# Reading side-chain replacements in a minibinder against ChpB

A phenylalanine near the C-terminus of ChpB, an endoribonuclease toxin from Gammaproteobacteria, offers its ring to the helix, strand and loop of a 72-residue minibinder. Nearby lie a patch of aliphatic side chains, an accessible strand edge and a pair of arginines.

Target sequence: MKRPKLNRADIVRLNLSPTAGREQQGDFRPALILTPAAYNASGLAVIAPITQGGDFARYAGFAVPLSGTGTETQGVVLCNQIRTVDLEARGAKRIEAVPEVVIDDVLARVQALFE

Starting binder sequence: MTFLEIMQRALKIGREYAKENFGLPDSVKIEADLGYDKDGEPVFSMWYLHDGEWKELPVDKKEMHDKIEKPN

Predicted structure:
Amino acid sequence: MKRPKLNRADIVRLNLSPTAGREQQGDFRPALILTPAAYNASGLAVIAPITQGGDFARYAGFAVPLSGTGTETQGVVLCNQIRTVDLEARGAKRIEAVPEVVIDDVLARVQALFE
Amino acid sequence: MTFLEIMQRALKIGREYAKENFGLPDSVKIEADLGYDKDGEPVFSMWYLHDGEWKELPVDKKEMHDKIEKPN
Repeated sequence: MKRPKLNRADIVRLNLSPTAGREQQGDFRPALILTPAAYNASGLAVIAPITQGGDFARYAGFAVPLSGTGTETQGVVLCNQIRTVDLEARGAKRIEAVPEVVIDDVLARVQALFE
Repeated sequence: MTFLEIMQRALKIGREYAKENFGLPDSVKIEADLGYDKDGEPVFSMWYLHDGEWKELPVDKKEMHDKIEKPN
């Protein structure tokens, strides 16, 4: 059975453990895919974790809130904690896609970190 | 460099490091984490998949991060 292609702007749940001292931990957590489907076809994707709990929602410049955007997933996208992960090995399951304005904002903030 | 190019470079450099320093063949799955922590300090981590578990490769995190961000 062919699974849907995971694409940029998709929110997935996946196993993000273990982590090397990053704030995001735990079993099957939401994350936003930053890489296009053609990139993800190799099995590796760049993602940004999505966290709930409020403390990171106010982190200056690196947190993009999902509240008010129309998604069912709640929390903030942590643009300064990107990872390259193997989607299949981590059990990624698609939840929904974010609106274009959200993914464009996230991509811009991620790029700014490396300038 | 775009962040995608930086992340691809991180995987390339990390795979070369793993092969040269640990003898890990190209068939071993590798992941890389790259970015900045809450204090603004650069972070880099590499992981390889062994028997269903992701294990961290011991690397000099700042040295690797600097090497990845400076294209040659």

All structures and binding effects described here come from computational prediction, not from experiments.

That phenylalanine is target F114. The binder's first helix covers it and the adjoining hydrophobic surface, while the binder's first strand runs along the target strand from Q81 to D86, near target R83 and R90. Each design below is made from the current lead, the best sequence so far, and compared with it. The starting binder is the first lead.

## F3W + M7Q

Both positions lie in the binder's first helix. F3 rests against target L34, L107, V110 and F114, with a backbone hydrogen bond to Q111, and M7 touches target V46, I82 and R83.

The design ranks far worse and is set aside. The calculation cannot place it reliably on the target, so there are no new contacts to read. A polar amide may suit the hydrophobic surroundings of position 7 poorly, but its effect cannot be separated from that of the tryptophan.

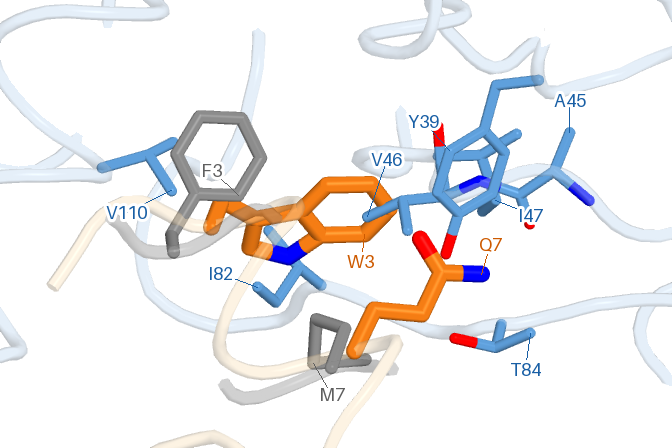
F3W + M7Q laid onto the lead's pose, with old side chains in gray, new ones in orange and target residues, including V46, I82 and V110, in blue. In every panel, a dashed line is a polar contact in that particular model; the description keeps to bonds found in a majority of the models.

## I6V + E31W

Binder I6, in the first helix, touches target F114. Binder E31, in the first strand, lies against target T84 and V85, hydrogen-bonds to the backbone of D86 and forms a salt bridge with R90.

Predicted binding is greatly reduced, and no dependable complex emerges. Valine removes only one carbon, whereas tryptophan removes a charged hydrogen-bond acceptor and adds bulk. That makes E31W the likelier cause, though the pair does not prove it.

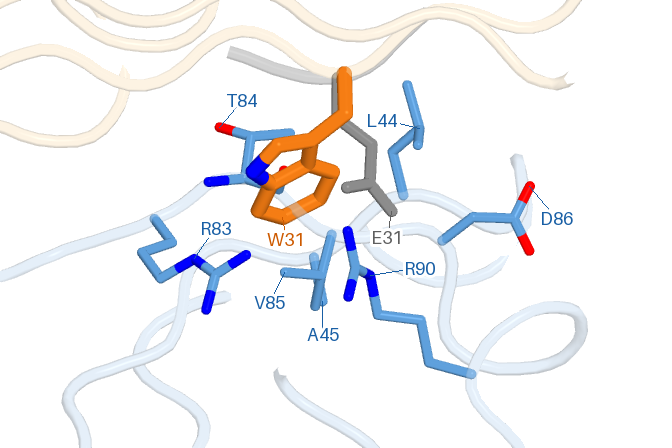
E31W superimposed on the lead's pose, beside target T84, V85, D86 and R90.

## F3W + W54H

Binder F3 occupies the hydrophobic patch beside target F114. Binder W54, in the third strand, contacts target P18, D86 and R90.

The calculation strongly disfavors this pair and leaves its placement uncertain. Histidine offers less surface than tryptophan and may cover those residues less well, but two separate parts of the interface change at once.

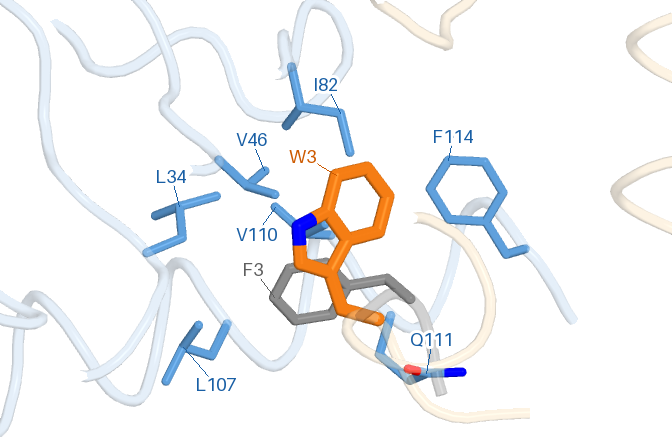
F3W laid onto the lead's pose among target L34, L107, V110 and F114.

## F3W + A32V

The same replacement in the hydrophobic patch now accompanies one in the binder's first strand, where A32 shares a backbone hydrogen bond with target T84.

This design also ranks far worse, with no trustworthy binding geometry to explain why. F3W is common to three poor results, but it has always had a partner and always been made in the starting sequence. The evidence applies only to those combinations.

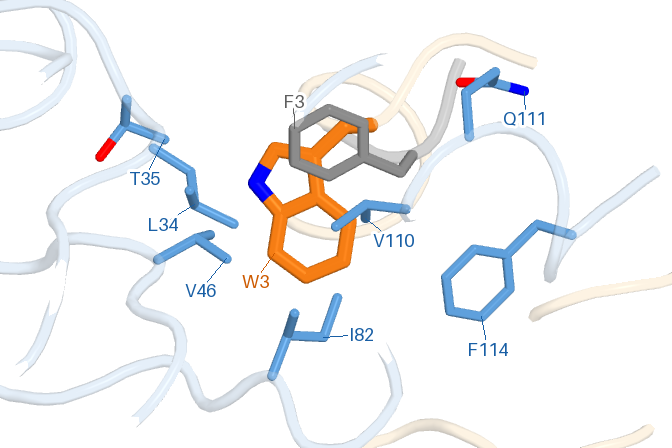
F3W overlaid on the lead's pose, with target T35, V46, I82 and F114.

## Y36F + E56K

Binder Y36 sits in a loop, touching target L113 and F114 and hydrogen-bonding through its backbone to target N80. Binder E56, in the third strand, has no lasting contact with the target.

Predicted binding is essentially unchanged, and the starting binder remains the lead. F36 still meets L113 and F114, and K56 finds no steady partner. The bonds to N80 disappear, as does a contact between binder K38 and target Y59, which suggests that these interactions and the tyrosine hydroxyl matter little here.

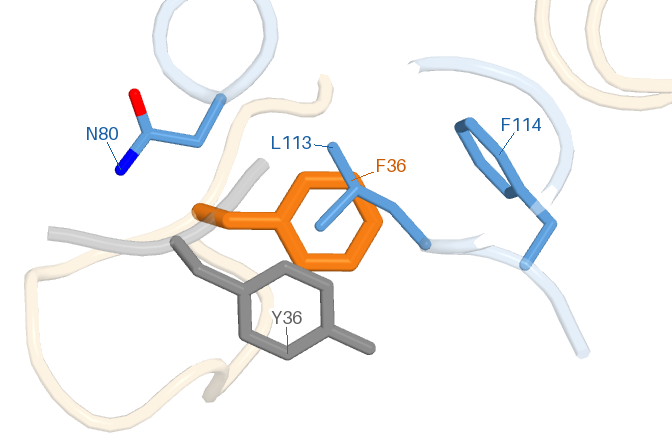
Y36F with target N80, L113 and F114.

## E31N + W54D

These binder residues share partners: E31 bonds to target D86 and R90, and W54 lies against both, as well as target P18.

The design falls far below the lead and has no well-defined bound position. Asparagine is shorter than glutamate and cannot form a salt bridge, while aspartate replaces a broad ring with a negative charge near D86. Either could be costly.

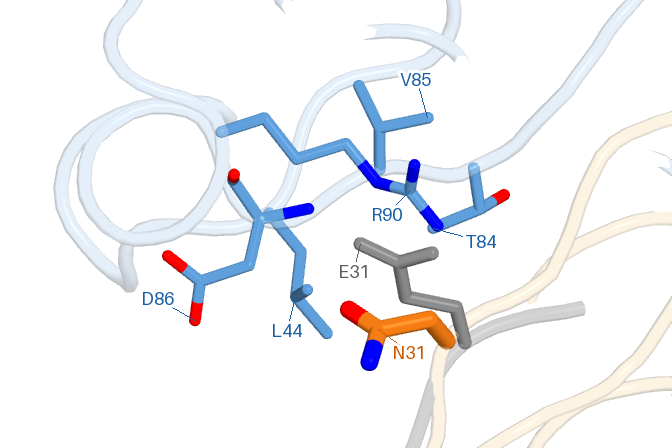
E31N placed on the lead's pose near target T84, D86 and R90.

## E31I + S45Y

Isoleucine replaces the binder glutamate that pairs with target R90. Tyrosine replaces binder S45, a second-strand residue with no stable target contact.

Modelled binding drops sharply, and the complex cannot be predicted with confidence. Isoleucine generally suits a strand, but it cannot reproduce the polar bonds of glutamate. That loss is a plausible cause, although the added bulk at position 45 may contribute.

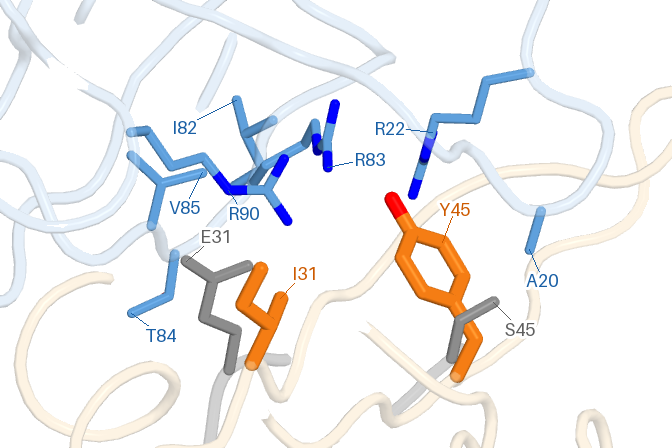
E31I + S45Y laid onto the lead's pose, with target A20, R22, R83 and R90.

## A32V + E69V

Binder A32 pairs with the backbone of target T84. Binder E69, in the second helix, only grazes target F114.

The calculation favors this design, which becomes the current lead, so both replacements carry forward. V32 keeps the strand pairing, gains another backbone hydrogen bond to T84 and packs against it, while V69 settles onto F114. A β-branched valine may steady the strand, and a nonpolar side chain is probably a better neighbor for a phenyl ring than a carboxylate is. Neither replacement can be credited alone.

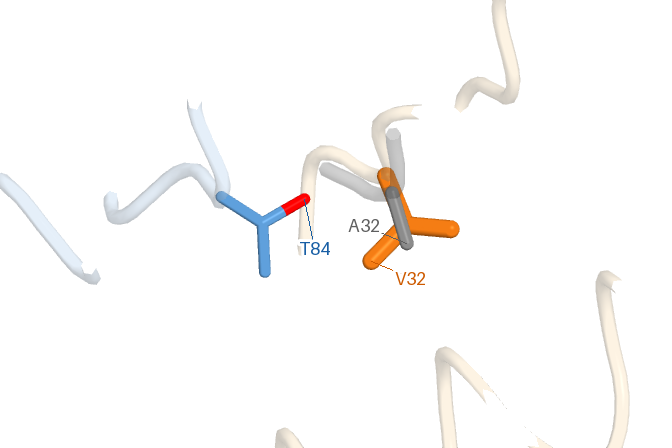
A32V beside target T84.

## L34A

In the current lead, binder L34 in the first strand touches target F114 and makes a backbone hydrogen bond with target I82.

The design ranks about the same and is not adopted. A34 keeps the bond to I82 but no longer packs against F114. Binder V32 loses its extra bond to target T84, and binder Y36 its bonds to target N80. Other binder residues may cover F114 well enough to make this leucine dispensable.

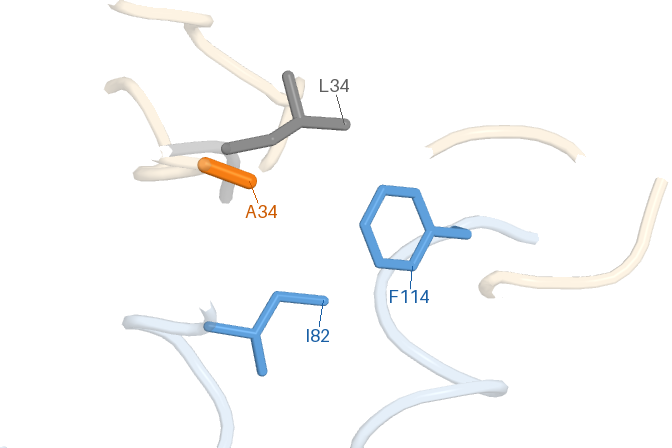
Binder replacement L34A with target I82 and F114.

## M7L + G35H

Binder M7 reaches target V46, I82 and R83, while G35, in a binder loop, only brushes target N80.

Predicted binding is reduced. L7 retains V46 and I82 but loses R83, and H35 gains no firm contact. Binder L34 and Y36 pick up packing against target I82 and N80, respectively, but Y36 loses a hydrogen bond, binder K38 leaves target Y59, and binder V69 leaves target F114. Branched leucine may fit less well than flexible methionine, or the loop may need the freedom of glycine.

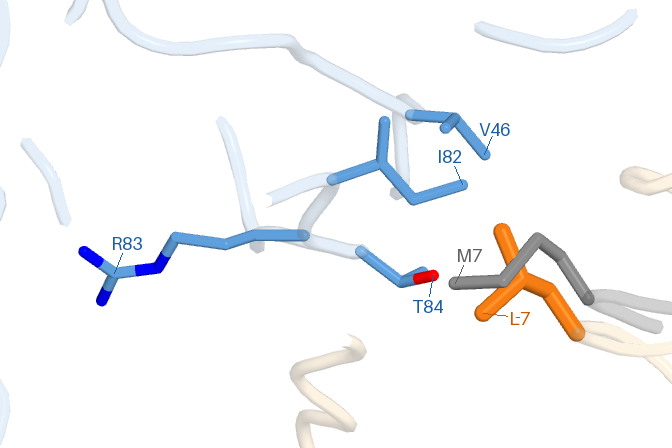
M7L with target V46, I82, R83 and T84.

## L11F + L34A

Binder L11, in the first helix, contacts target T84 in the current lead. Binder L34 meets target I82 and F114.

This pair ranks worse. F11 lies against target L44 instead of T84, and A34 hardly reaches F114. Binder D33 gains bonds to T84, but binder V32 loses its backbone pairing there, and binder M7 and E31 each lose some packing. Since L34A alone is about neutral, the phenylalanine, by itself or with the alanine, probably disturbs the alignment of the strands.

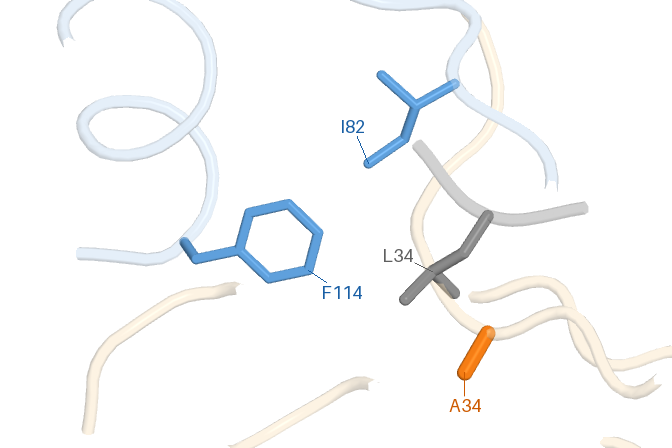
L34A in the binder, shown against target I82 and F114.

## E31K

This single replacement reverses the charge of the binder residue that bonds to target R90 and the backbone of target D86.

It is strongly disfavored, and the prediction settles on no reliable complex. Here the effect belongs to position 31 alone. Lysine cannot accept the backbone hydrogen bond and would bring a positive charge toward R90, supporting the inference that the carboxylate helps anchor the binder.

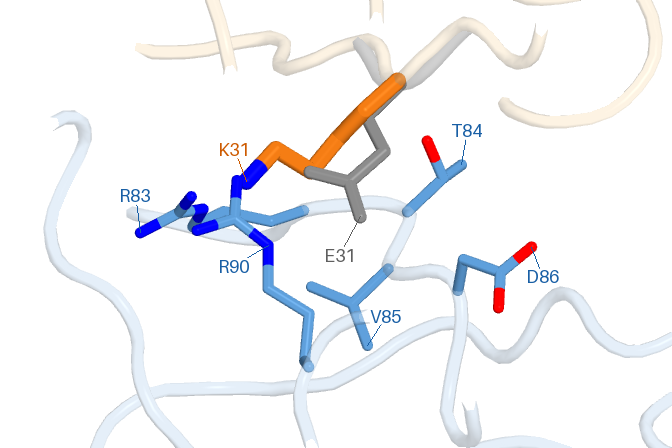
E31K overlaid on the lead's pose near target R83, D86 and R90.

## M7Y

Tyrosine takes the place of the binder methionine that lies against target V46, I82 and R83.

Expected binding is much weaker, with no credible docked arrangement. Taken with the glutamine and leucine designs, this suggests a space suited to a slender, flexible, nonpolar chain, although only tyrosine is tested alone.

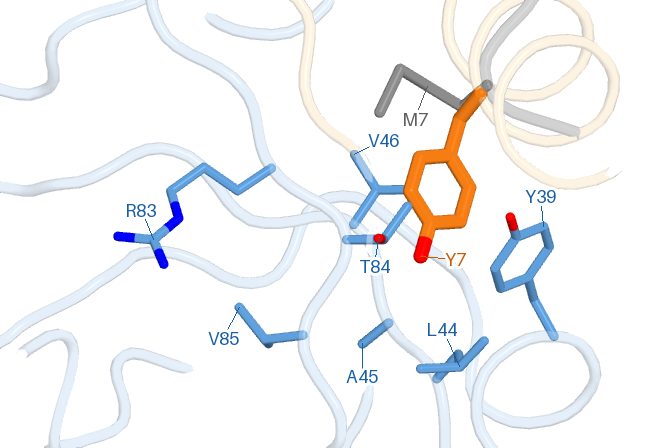
M7Y laid onto the lead's pose among target Y39, L44, V46 and T84.

## D33A

Binder D33, in the first strand, lies against target R83 and forms a salt bridge with it.

The design ranks better, and D33A joins A32V + E69V in the current lead. A33 still touches R83, which now also contacts binder W47 and forms a salt bridge with binder E31. Binder Q8 gains a hydrogen bond to target Y39, and binder E53 touches target T19. Removing the aspartate may free R83 for better partners. A salt bridge carries a cost in desolvation, so its presence in a model does not guarantee a net benefit.

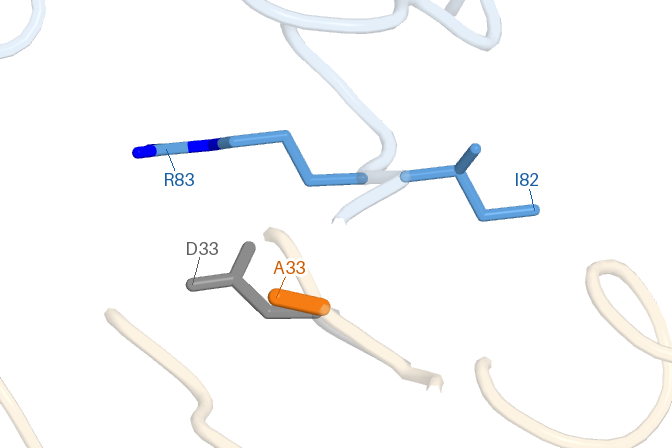
D33A with target I82 and R83.

## E31A + Y36R

Binder E31 now pairs with both target R83 and R90. Binder Y36 touches target L113 and bonds through its backbone to target N80.

The calculation ranks this design far below the lead and gives it no secure placement. Alanine removes the carboxylate, in keeping with the other losses at position 31. Arginine next to hydrophobic L113 may add a penalty of its own.

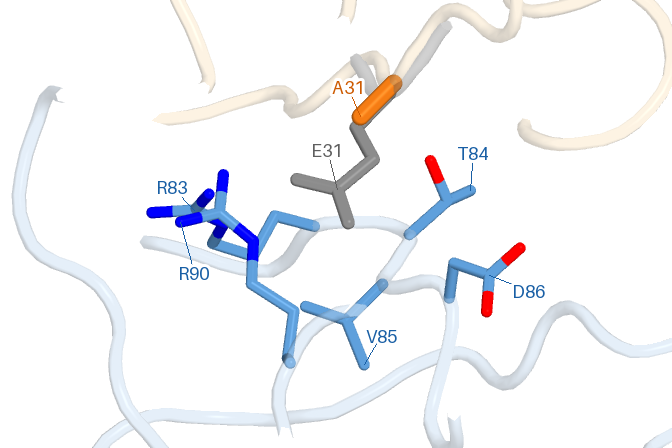
E31A superimposed on the lead's pose, with target R83, D86 and R90.

## M1T + F3W

Binder M1, at the N-terminus, makes a backbone hydrogen bond to target Q111. So does binder F3, whose ring meets target L34, L107, V110 and F114.

Predicted binding is improved, and both replacements enter the current lead. The bonds to Q111 persist. W3 keeps the partners of phenylalanine and extends its packing to target T35, V46, I82 and Q111, while binder E53 loses its contact with target T19.

The larger ring appears to fill the patch more completely. Its earlier appearances involve different partners and a binder without the full set of A32V, D33A and E69V. That background may help accommodate it, or threonine may help by capping the helix. These designs do not distinguish the two explanations.

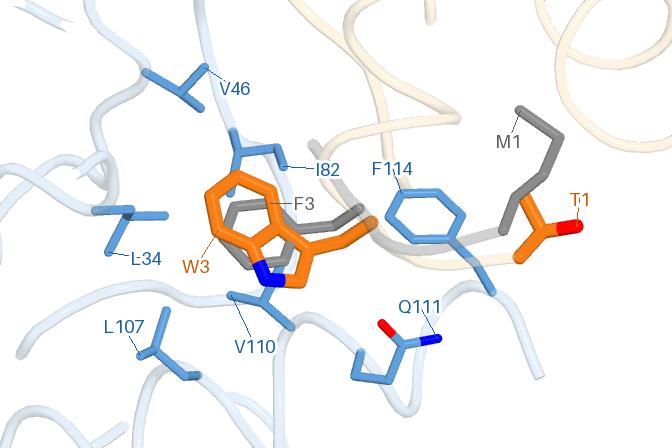
M1T + F3W with target L34, V46, I82, Q111 and F114.

## E31Y

An aromatic ring replaces binder E31, which bridges target R83 and R90, touches T84 and V85, and bonds to the backbone of D86.

The design is heavily disfavored and yields no convincing complex, so the lead stands. A neutral phenol apparently cannot substitute for a carboxylate between the arginines.

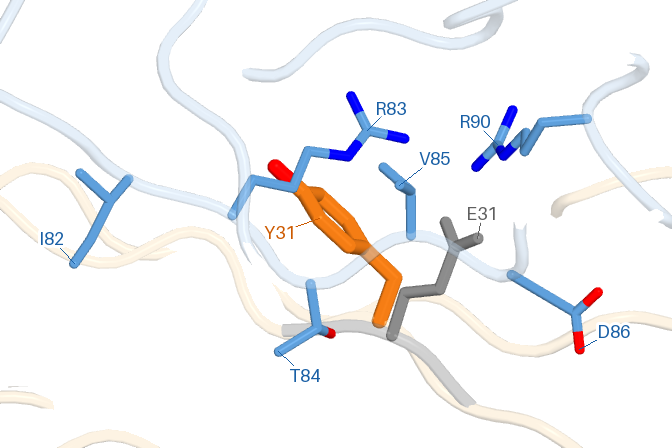
E31Y laid onto the lead's pose beside target R83, V85, D86 and R90.

## M1T + F3W + A32V + D33A + E69V

The best design overall carries these five replacements. It ranks far better than the starting binder, and its interface is predicted with confidence.

Final binder sequence: TTWLEIMQRALKIGREYAKENFGLPDSVKIEVALGYDKDGEPVFSMWYLHDGEWKELPVDKKEMHDKIVKPN

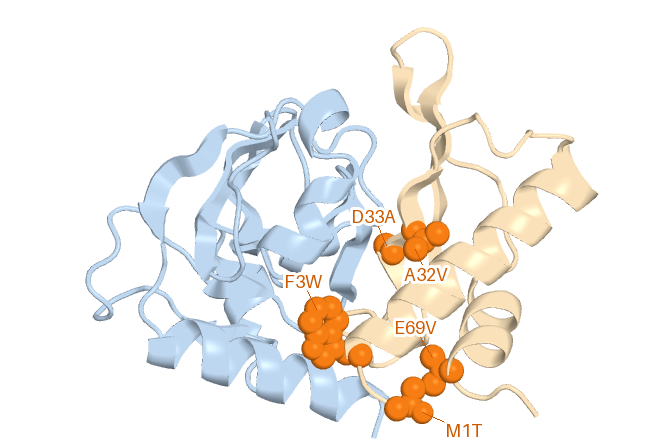
The whole final complex, with the target in pale blue, the binder in pale orange and the side chains that differ from the start as orange spheres.

## What ChpB wants from a binder

The predictions most consistently favor glutamate at binder position 31, where it engages target R83, R90 and the backbone of D86. Every design that replaces it ranks far worse, including the single replacements with lysine and tyrosine. Along the same strand, they favor backbone pairing with target I82 and T84, and alanine over aspartate at position 33.

On the hydrophobic surface, they favor an aromatic residue at binder position 3 and methionine at 7. Tryptophan at 3 is favored only alongside T1 in the improved background, and valines at 32 and 69, beside target T84 and F114, are favored as a pair. The leucine side chain at binder position 34 and the hydroxyl at 36 appear less important.

The calculations argue against losing the carboxylate at 31 or placing tyrosine at 7. With less certainty, because the replacements come in pairs, they also argue against polar or branched residues at 7, phenylalanine at 11 and giving up the tryptophan at 54.